Substitutions in a minibinder against an ArsR family regulator

The target was an ArsR family transcriptional regulator from Halanaerobiales.

Target sequence: MDLMKVLKALSHQNRIRILNLLQKQQLCVCEIENIMQINQSNASRHLNKLKQAGLIYSNQAAHWVYYYLNNKLIAEHTFLNNLFTEETLNLEICQLDELRLQKYNKSNLTCVNLSNDTSILDKI

Starting binder sequence: QEFSEAIISIIARELLETLEEEEENDDDDDDDAEENRKALYSIARLMAKSGSKQFRRLGRRILSQ

Folding the sequences together gives this model.
């Protein structure tokens, strides 16, 4: 583990928000930007910083790049596990992100719909 | 692995200094040095409570800055 890179990557609220969402399920960048209500360049920059720290991985499935947690790294360090049980539970914005994730999961929306209309999650 | 107190202090100082400098140069308008420092302190509290011995020492040192 590169401790400096990890701690710097964790030192941003939006990167904590991304990690909280990815703890629930893998997501593509358009899903992340619509759920968190941030723009694509912002989401992509944060995802890259998390990847460079080794906290997340990416995989291409068909037309979309999906991101997911490095669960091995997180499981090896108790303070990283506690991020998801203590820090994210105390951040109201993470609670709002989780509600929007649930709304998305109950919909029939996909990355195609989200890429065509960045506000579509608010219309349903 | 075990770090001396001097090494722990250097790591804590470099981390906080880097956050302030890097945030100014990221070209991202969602960067805020104060909010980023708050996020670091939250992680440091987790480290101090539940880290290995070295992570607890580092977490406590960050919080004392």

All structures and effects reported here were predicted by a structural model and, though plausible, have not been verified by experiment.

The first mutant, Ala39Thr + Ile43Val, scored above the starting design. Both positions lie in the binder's second helix, and both kept their partners: Thr39 rested on target Ser11 and His12, and Val43 on target Leu10 and Phe79. Nearby, binder Glu35 gained a hydrogen bond to target Gln13, and binder Ser42 reached target Leu89. The larger residue at 39 and the smaller one at 43 may together have reseated the helix. Both were carried forward.

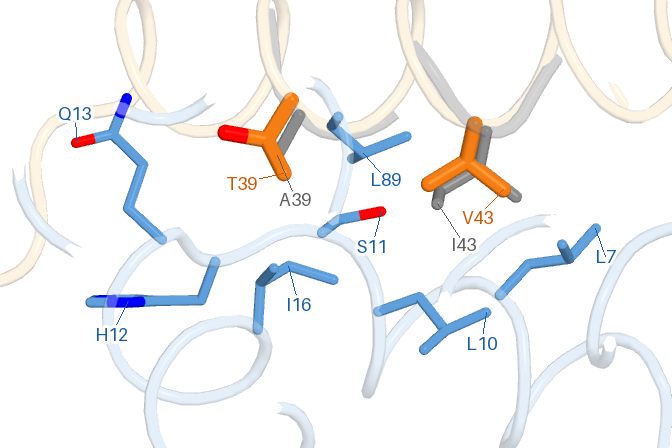
Ala39Thr + Ile43Val near target Leu10, Ser11 and His12, with old side chains in gray, new ones in orange and target residues in blue. Each close-up shows one of several predicted models, with close polar atoms joined by dashes; a bond that most other predictions lack is treated as absent in the text.

Leu15Phe + Ser42Ile + Leu46Phe was strongly disfavored relative to the best design so far. In the first helix, Phe15 retained target Met4 and Leu7 but lost Lys8. In the second, Ile42 and Phe46 both left target Leu89 for acidic neighbors, and binder Val43 lost target Phe79. Trading nonpolar partners for charged ones probably suited these hydrophobic side chains poorly.

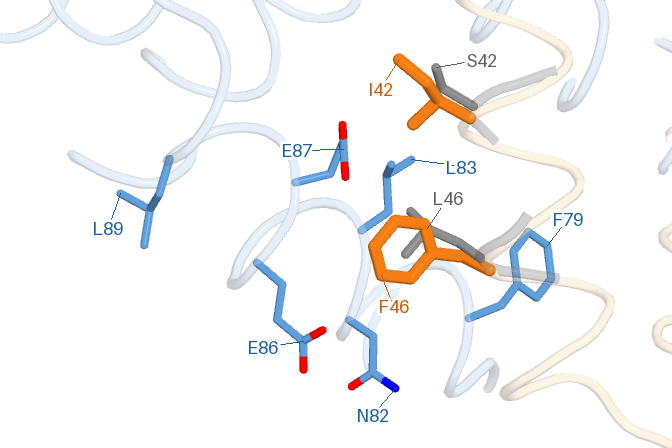
Leu46Phe and Ser42Ile beside target Leu83, Glu86, Glu87 and Leu89.

With Ser42Val + Leu46Arg + Leu58Ile, predicted affinity decreased. Val42 only grazed target Thr88, while Arg46 kept target Leu83 and reached Thr88 but gave up Asn82 and Leu89. In the third helix, Ile58 nearly lost the hold that leucine had on target Leu3, and binder Val43 again parted from target Phe79. Arginine formed no salt bridge to offset the thinner nonpolar contact.

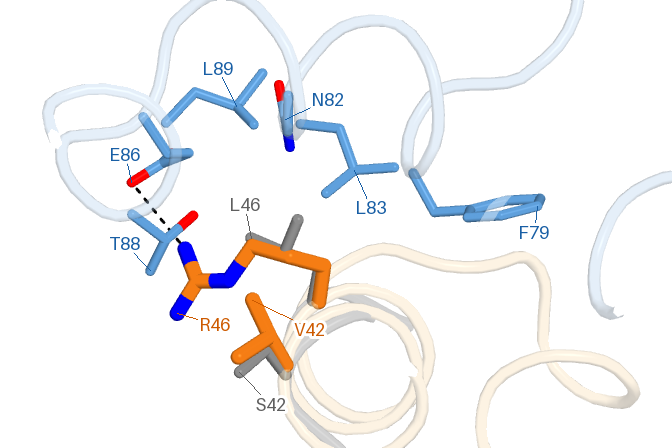
Leu46Arg and Ser42Val near target Asn82, Leu83, Thr88 and Leu89.

Thr39Ile + Leu46Tyr scored far below the best design so far, and the model could not place the binder reliably. Thr39 had lain against target Ser11 and His12, and Leu46 against target Asn82, Leu83 and Leu89. Enlarging both may have crowded the second helix, but there were no dependable contacts to test this idea.

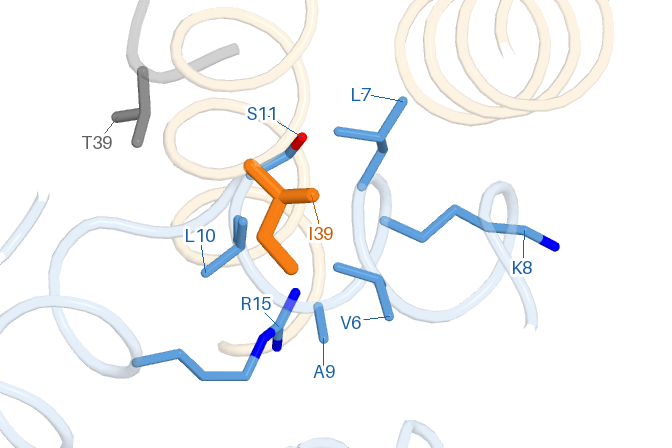
Thr39Ile laid onto the earlier design's pose, near target Leu10 and Ser11.

Leu40Met + Leu58Gly was predicted to be very harmful and likewise gave no trustworthy complex. Leu40, in the second helix, had only brushed target Leu7 and Ser11, whereas Leu58 had covered target Leu3. Glycine removes that side chain and tends to destabilize helices, making it the likelier cause, although it was not tested alone.

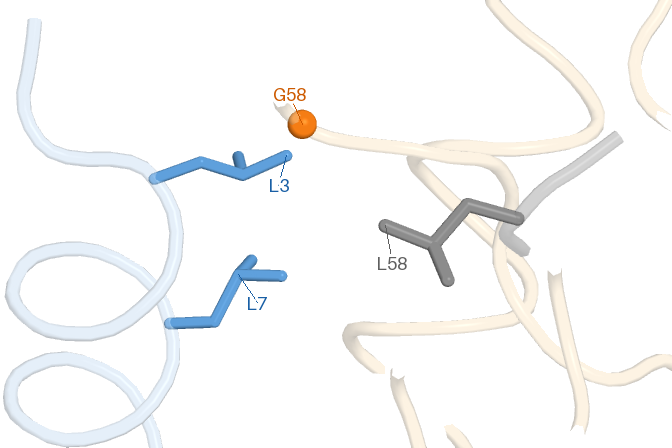
Leu58Gly laid onto the earlier design's pose, with target Leu3 and Leu7.

Leu15Ser + Glu35His was predicted to bind more weakly than the best design so far. Leucine had spanned target Met4, Leu7 and Lys8, but the small, polar serine scarcely reached Leu7. His35 did not maintain the hydrogen bond to target Gln13. In the binder's acidic loop, Asp28 lost its salt bridge to target Arg45 and Asp30 its backbone hydrogen bond to target His12. New salt bridges from binder Glu22 to target Arg15 and Lys49 apparently did not compensate.

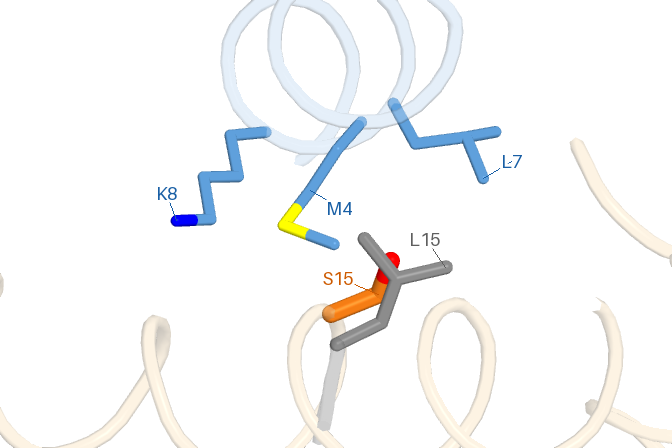
Leu15Ser beside target Met4, Leu7 and Lys8.

For Glu14Phe + Leu15Gln, predicted affinity fell sharply. Phe14 made firmer contact with target Met4 than glutamate had, while Gln15 kept Met4 and Leu7 but not Lys8. Farther away, binder Ser42 lost target Leu89 and binder Ser50 lost its hydrogen bond to target Asn82. Placing a polar amide against methionine and leucine may have been costly.

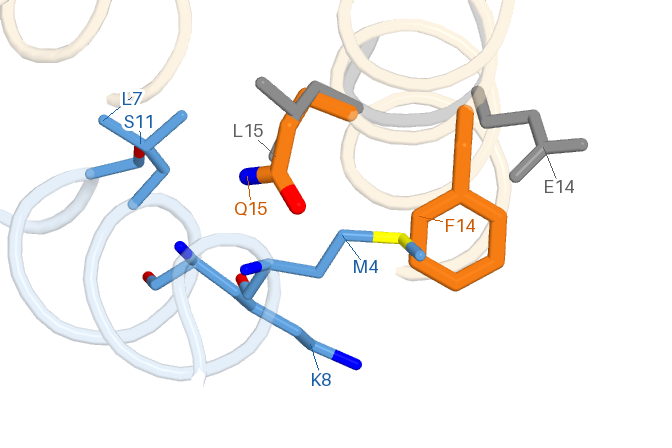
Leu15Gln and Glu14Phe with target Met4, Leu7, Lys8 and Ser11.

The calculation disfavored Glu35Val + Thr39Val + Ser50Thr. Val35 still touched target Gln13, but its side chain could not hydrogen bond to it. Val39 kept target Ser11 and exchanged His12 for Gln13 and Ile16, while Thr50, in the loop after the second helix, preserved the hydrogen bond to target Asn82. Binder Asp30 lost its backbone hydrogen bond to target His12, suggesting that added hydrophobic contact had come at the expense of polar interactions.

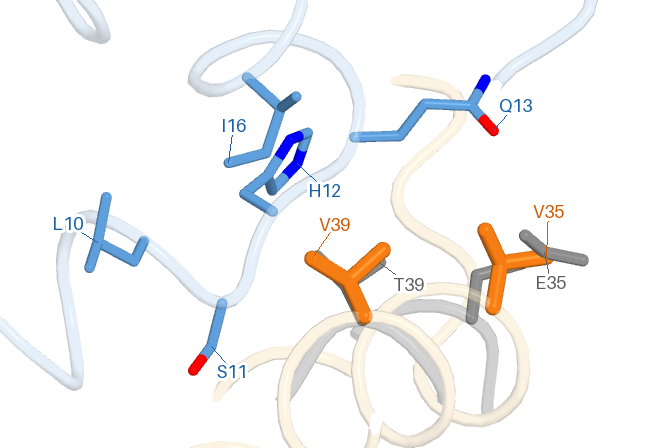
Thr39Val and Glu35Val near target Ser11, His12, Gln13 and Ile16.

Ser50Thr + Leu58Met scored well below the best design so far and left the binder's position uncertain. The original residues had hydrogen bonded to target Asn82 and rested on target Leu3, respectively. Since Thr50 had kept its bond in the preceding mutant, suspicion fell more on the flexible Met58, though the contacts could not settle the matter.

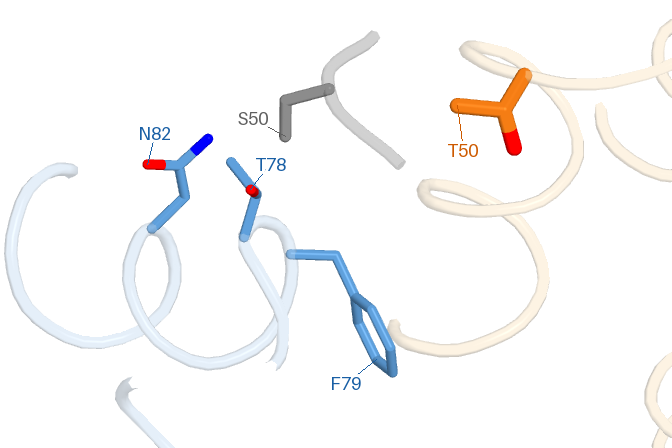
Ser50Thr laid onto the earlier design's pose, near target Thr78, Phe79 and Asn82.

Leu19Ala + Asp29Glu lowered predicted affinity. Alanine, in the first helix, was apparently too short to reach target Ser11 as leucine had, and Glu29, in the acidic loop, lost a marginal contact with target Asn42. Binder Asp28 also lay less closely against target Arg45, and binder Asp31 lost its hydrogen bond to target His12, so even a substitution that preserved charge may have disturbed the loop.

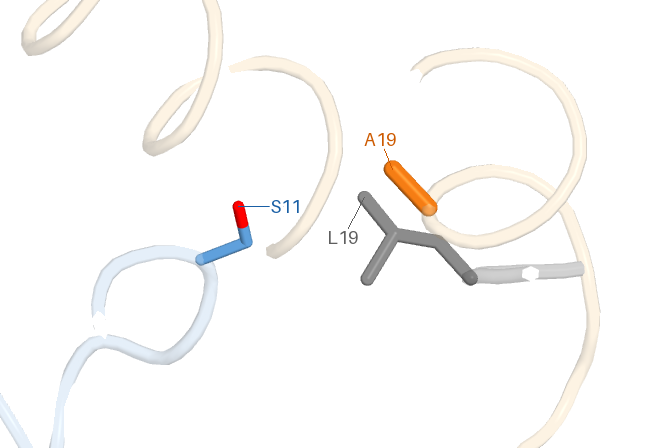
Leu19Ala beside target Ser11.

Asp28Ile + Asp29Leu + Leu40Met was also predicted to be harmful. Neither new loop residue held a lasting contact, and the salt bridge from position 28 to target Arg45 disappeared. Met40 remained peripheral, near target Ser11, and binder Asn36 lost its contact with that serine. Although binder Asp30 settled against target Asn42 and His46, removing negative charge near an arginine was a plausible source of the loss.

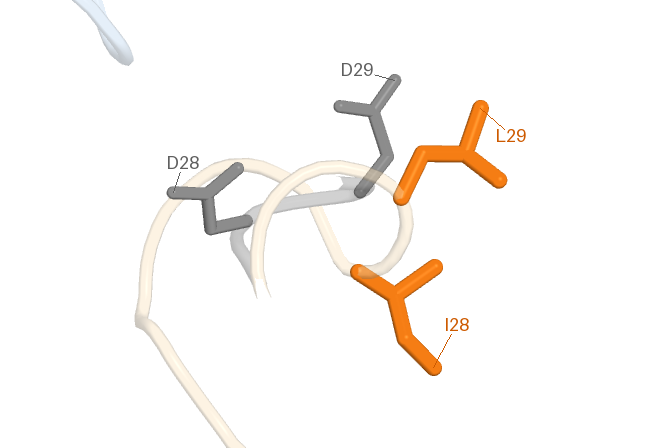
Asp28Ile and Asp29Leu, with the old binder laid onto the new pose and no target residue close enough to be drawn.

Leu15Phe + Ser42Ile was predicted to bind much more weakly than the best design so far, showing that the second mutant's large drop did not require Leu46Phe. This time Phe15 kept all of leucine's partners, target Met4, Leu7 and Lys8, while Ile42 again moved from target Leu89 to Glu87. The contacts did little to explain so large an effect; the rigid ring or the β-branched isoleucine may have fitted badly.

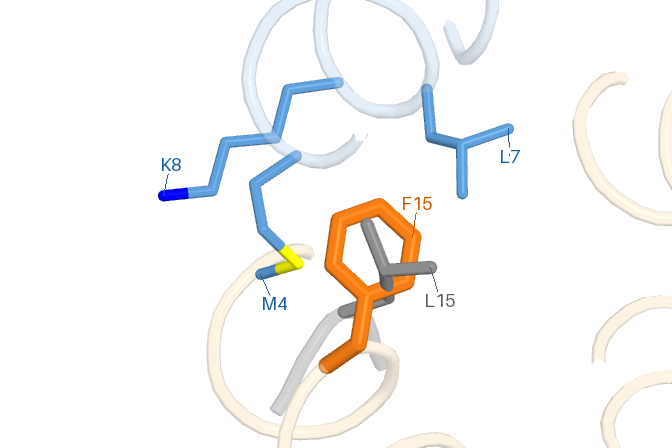
Leu15Phe against target Met4, Leu7 and Lys8.

Leu19Ala + Asp26Glu was disfavored by the calculation. Ala19 again fell short of target Ser11, and binder Asn36 also lost that residue. Asp26, in the acidic loop, had formed a salt bridge with target Lys49, which the longer glutamate did not reproduce. Binder Glu14 gained contacts with target Met4 and Lys8, including a salt bridge to the lysine, but these seemed insufficient.

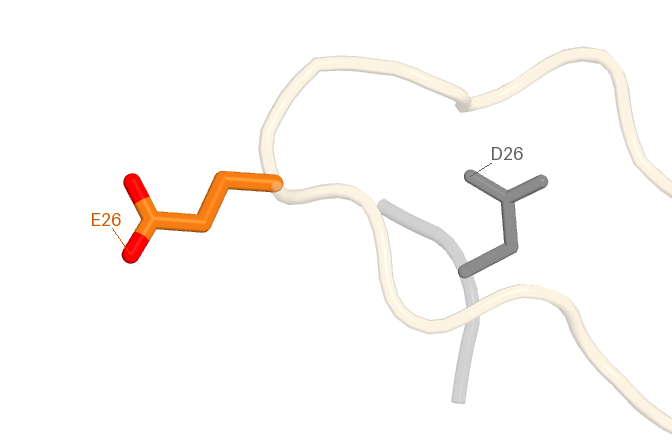
Asp26Glu, with the old binder laid onto the new pose and no target residue near enough to be shown.

Thr18Tyr + Ser42Met + Lys49Arg increased predicted affinity. Tyr18, in the first helix, lay against target Lys8 as threonine had, and binder Arg49 preserved the salt bridge to target Glu86. Met42 left target Leu89 for Ile16 and Glu87, its long, flexible chain perhaps reaching a nonpolar surface that valine and isoleucine had not. Binder Thr39 also gained target Ile16, binder Leu46 gained target Phe79, and binder Glu22 paired with target Lys49, although binder Ser50 lost its hydrogen bond to target Asn82. No substitution could be credited individually, and all three were carried forward.

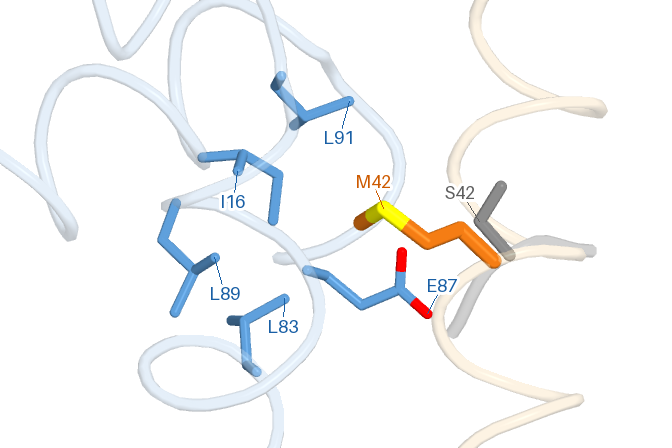
Ser42Met among target Ile16, Leu83, Glu87, Leu89 and Leu91.

Val43Thr + Arg49Glu scored far below this new best design so far. Thr43 kept target Phe79 but lost Leu10, as might be expected when a hydroxyl replaces a methyl group in a nonpolar site. Glu49 lost the salt bridge to target Glu86 and was probably repelled by it. Binder Leu46 and Leu58 also separated from target Phe79 and Leu3, respectively, and a new salt bridge from binder Arg45 to target Glu87 did not make up the difference.

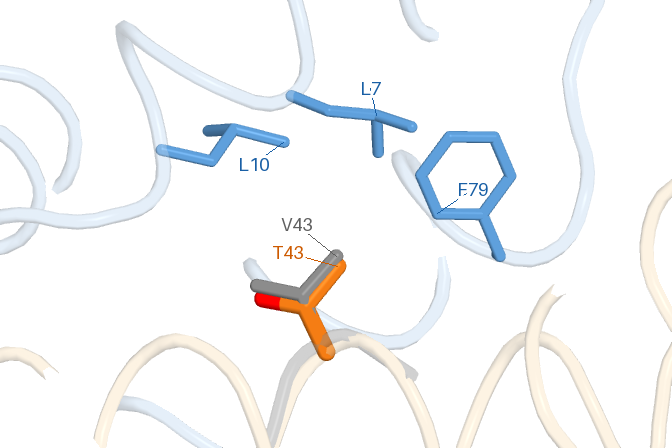
Val43Thr with target Leu7, Leu10 and Phe79.

Asp26Ser + Thr39Tyr + Leu46Ile was predicted to be harmless, scoring about level with the best design so far, and was not adopted. Ser26 gave up the salt bridge that aspartate was by then making with target Arg45. Tyr39 kept target Ser11, His12 and Ile16 and added a hydrogen bond to Gln13, so bulk alone was evidently no obstacle at this position. Ile46 retained target Phe79, Leu83 and Glu87 but lost Asn82. These gains and losses may have cancelled.

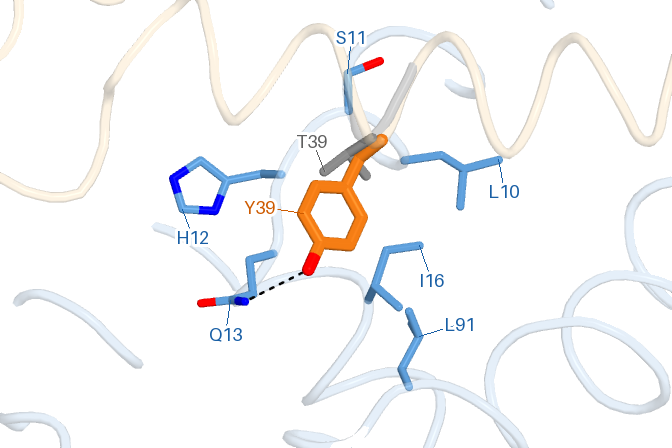
Thr39Tyr near target Ser11, His12, Gln13 and Ile16.

The best design overall therefore carried Thr18Tyr + Ala39Thr + Ser42Met + Ile43Val + Lys49Arg. It scored above the starting design, and its interface was predicted with confidence.

Final binder sequence: QEFSEAIISIIARELLEYLEEEEENDDDDDDDAEENRKTLYMVARLMARSGSKQFRRLGRRILSQ

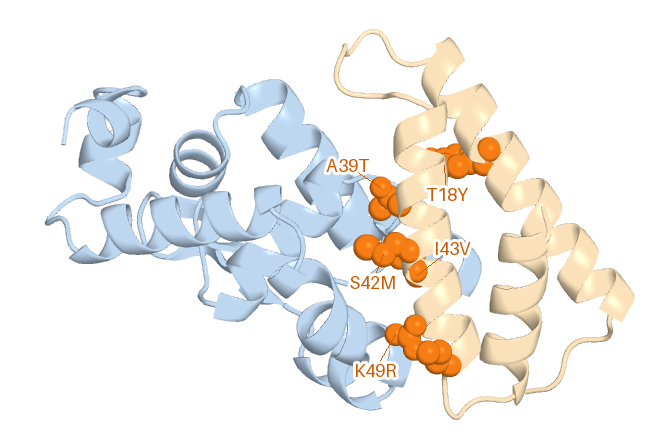
The final complex, with the target in pale blue, the binder in pale orange and side chains that differ from the start as orange spheres.

Taken together, the predictions favored a binder that covered the target's nonpolar surface with closely fitted side chains. Binder Leu15 lay on target Met4, Leu7 and Lys8, Leu19 on Ser11, and Leu58 on Leu3. Binder Val43, Leu46, Met47 and Phe55 surrounded target Phe79, although the last two were never varied. Methionine at binder position 42 and threonine at 39 reached target Ile16, and tyrosine at 18 rested on target Lys8. Tyrosine at 39 and isoleucine at 46 appeared tolerable in combination.

Around this core, the predictions favored complementary polar groups: binder Asp28 and Asp30 in an acidic loop facing target Arg45 and His12, Glu22 near target Lys49, Glu35 hydrogen bonding to target Gln13, and a basic residue at binder position 49 opposite target Glu86. They disfavored mutants that replaced binder Leu15, Leu19 or Leu58, placed valine or isoleucine at 42, an aromatic or arginine at 46 or a polar group at 43, made the acidic loop hydrophobic, or reversed the charge at 49. Because every mutant combined substitutions, these preferences remain inferences about individual positions.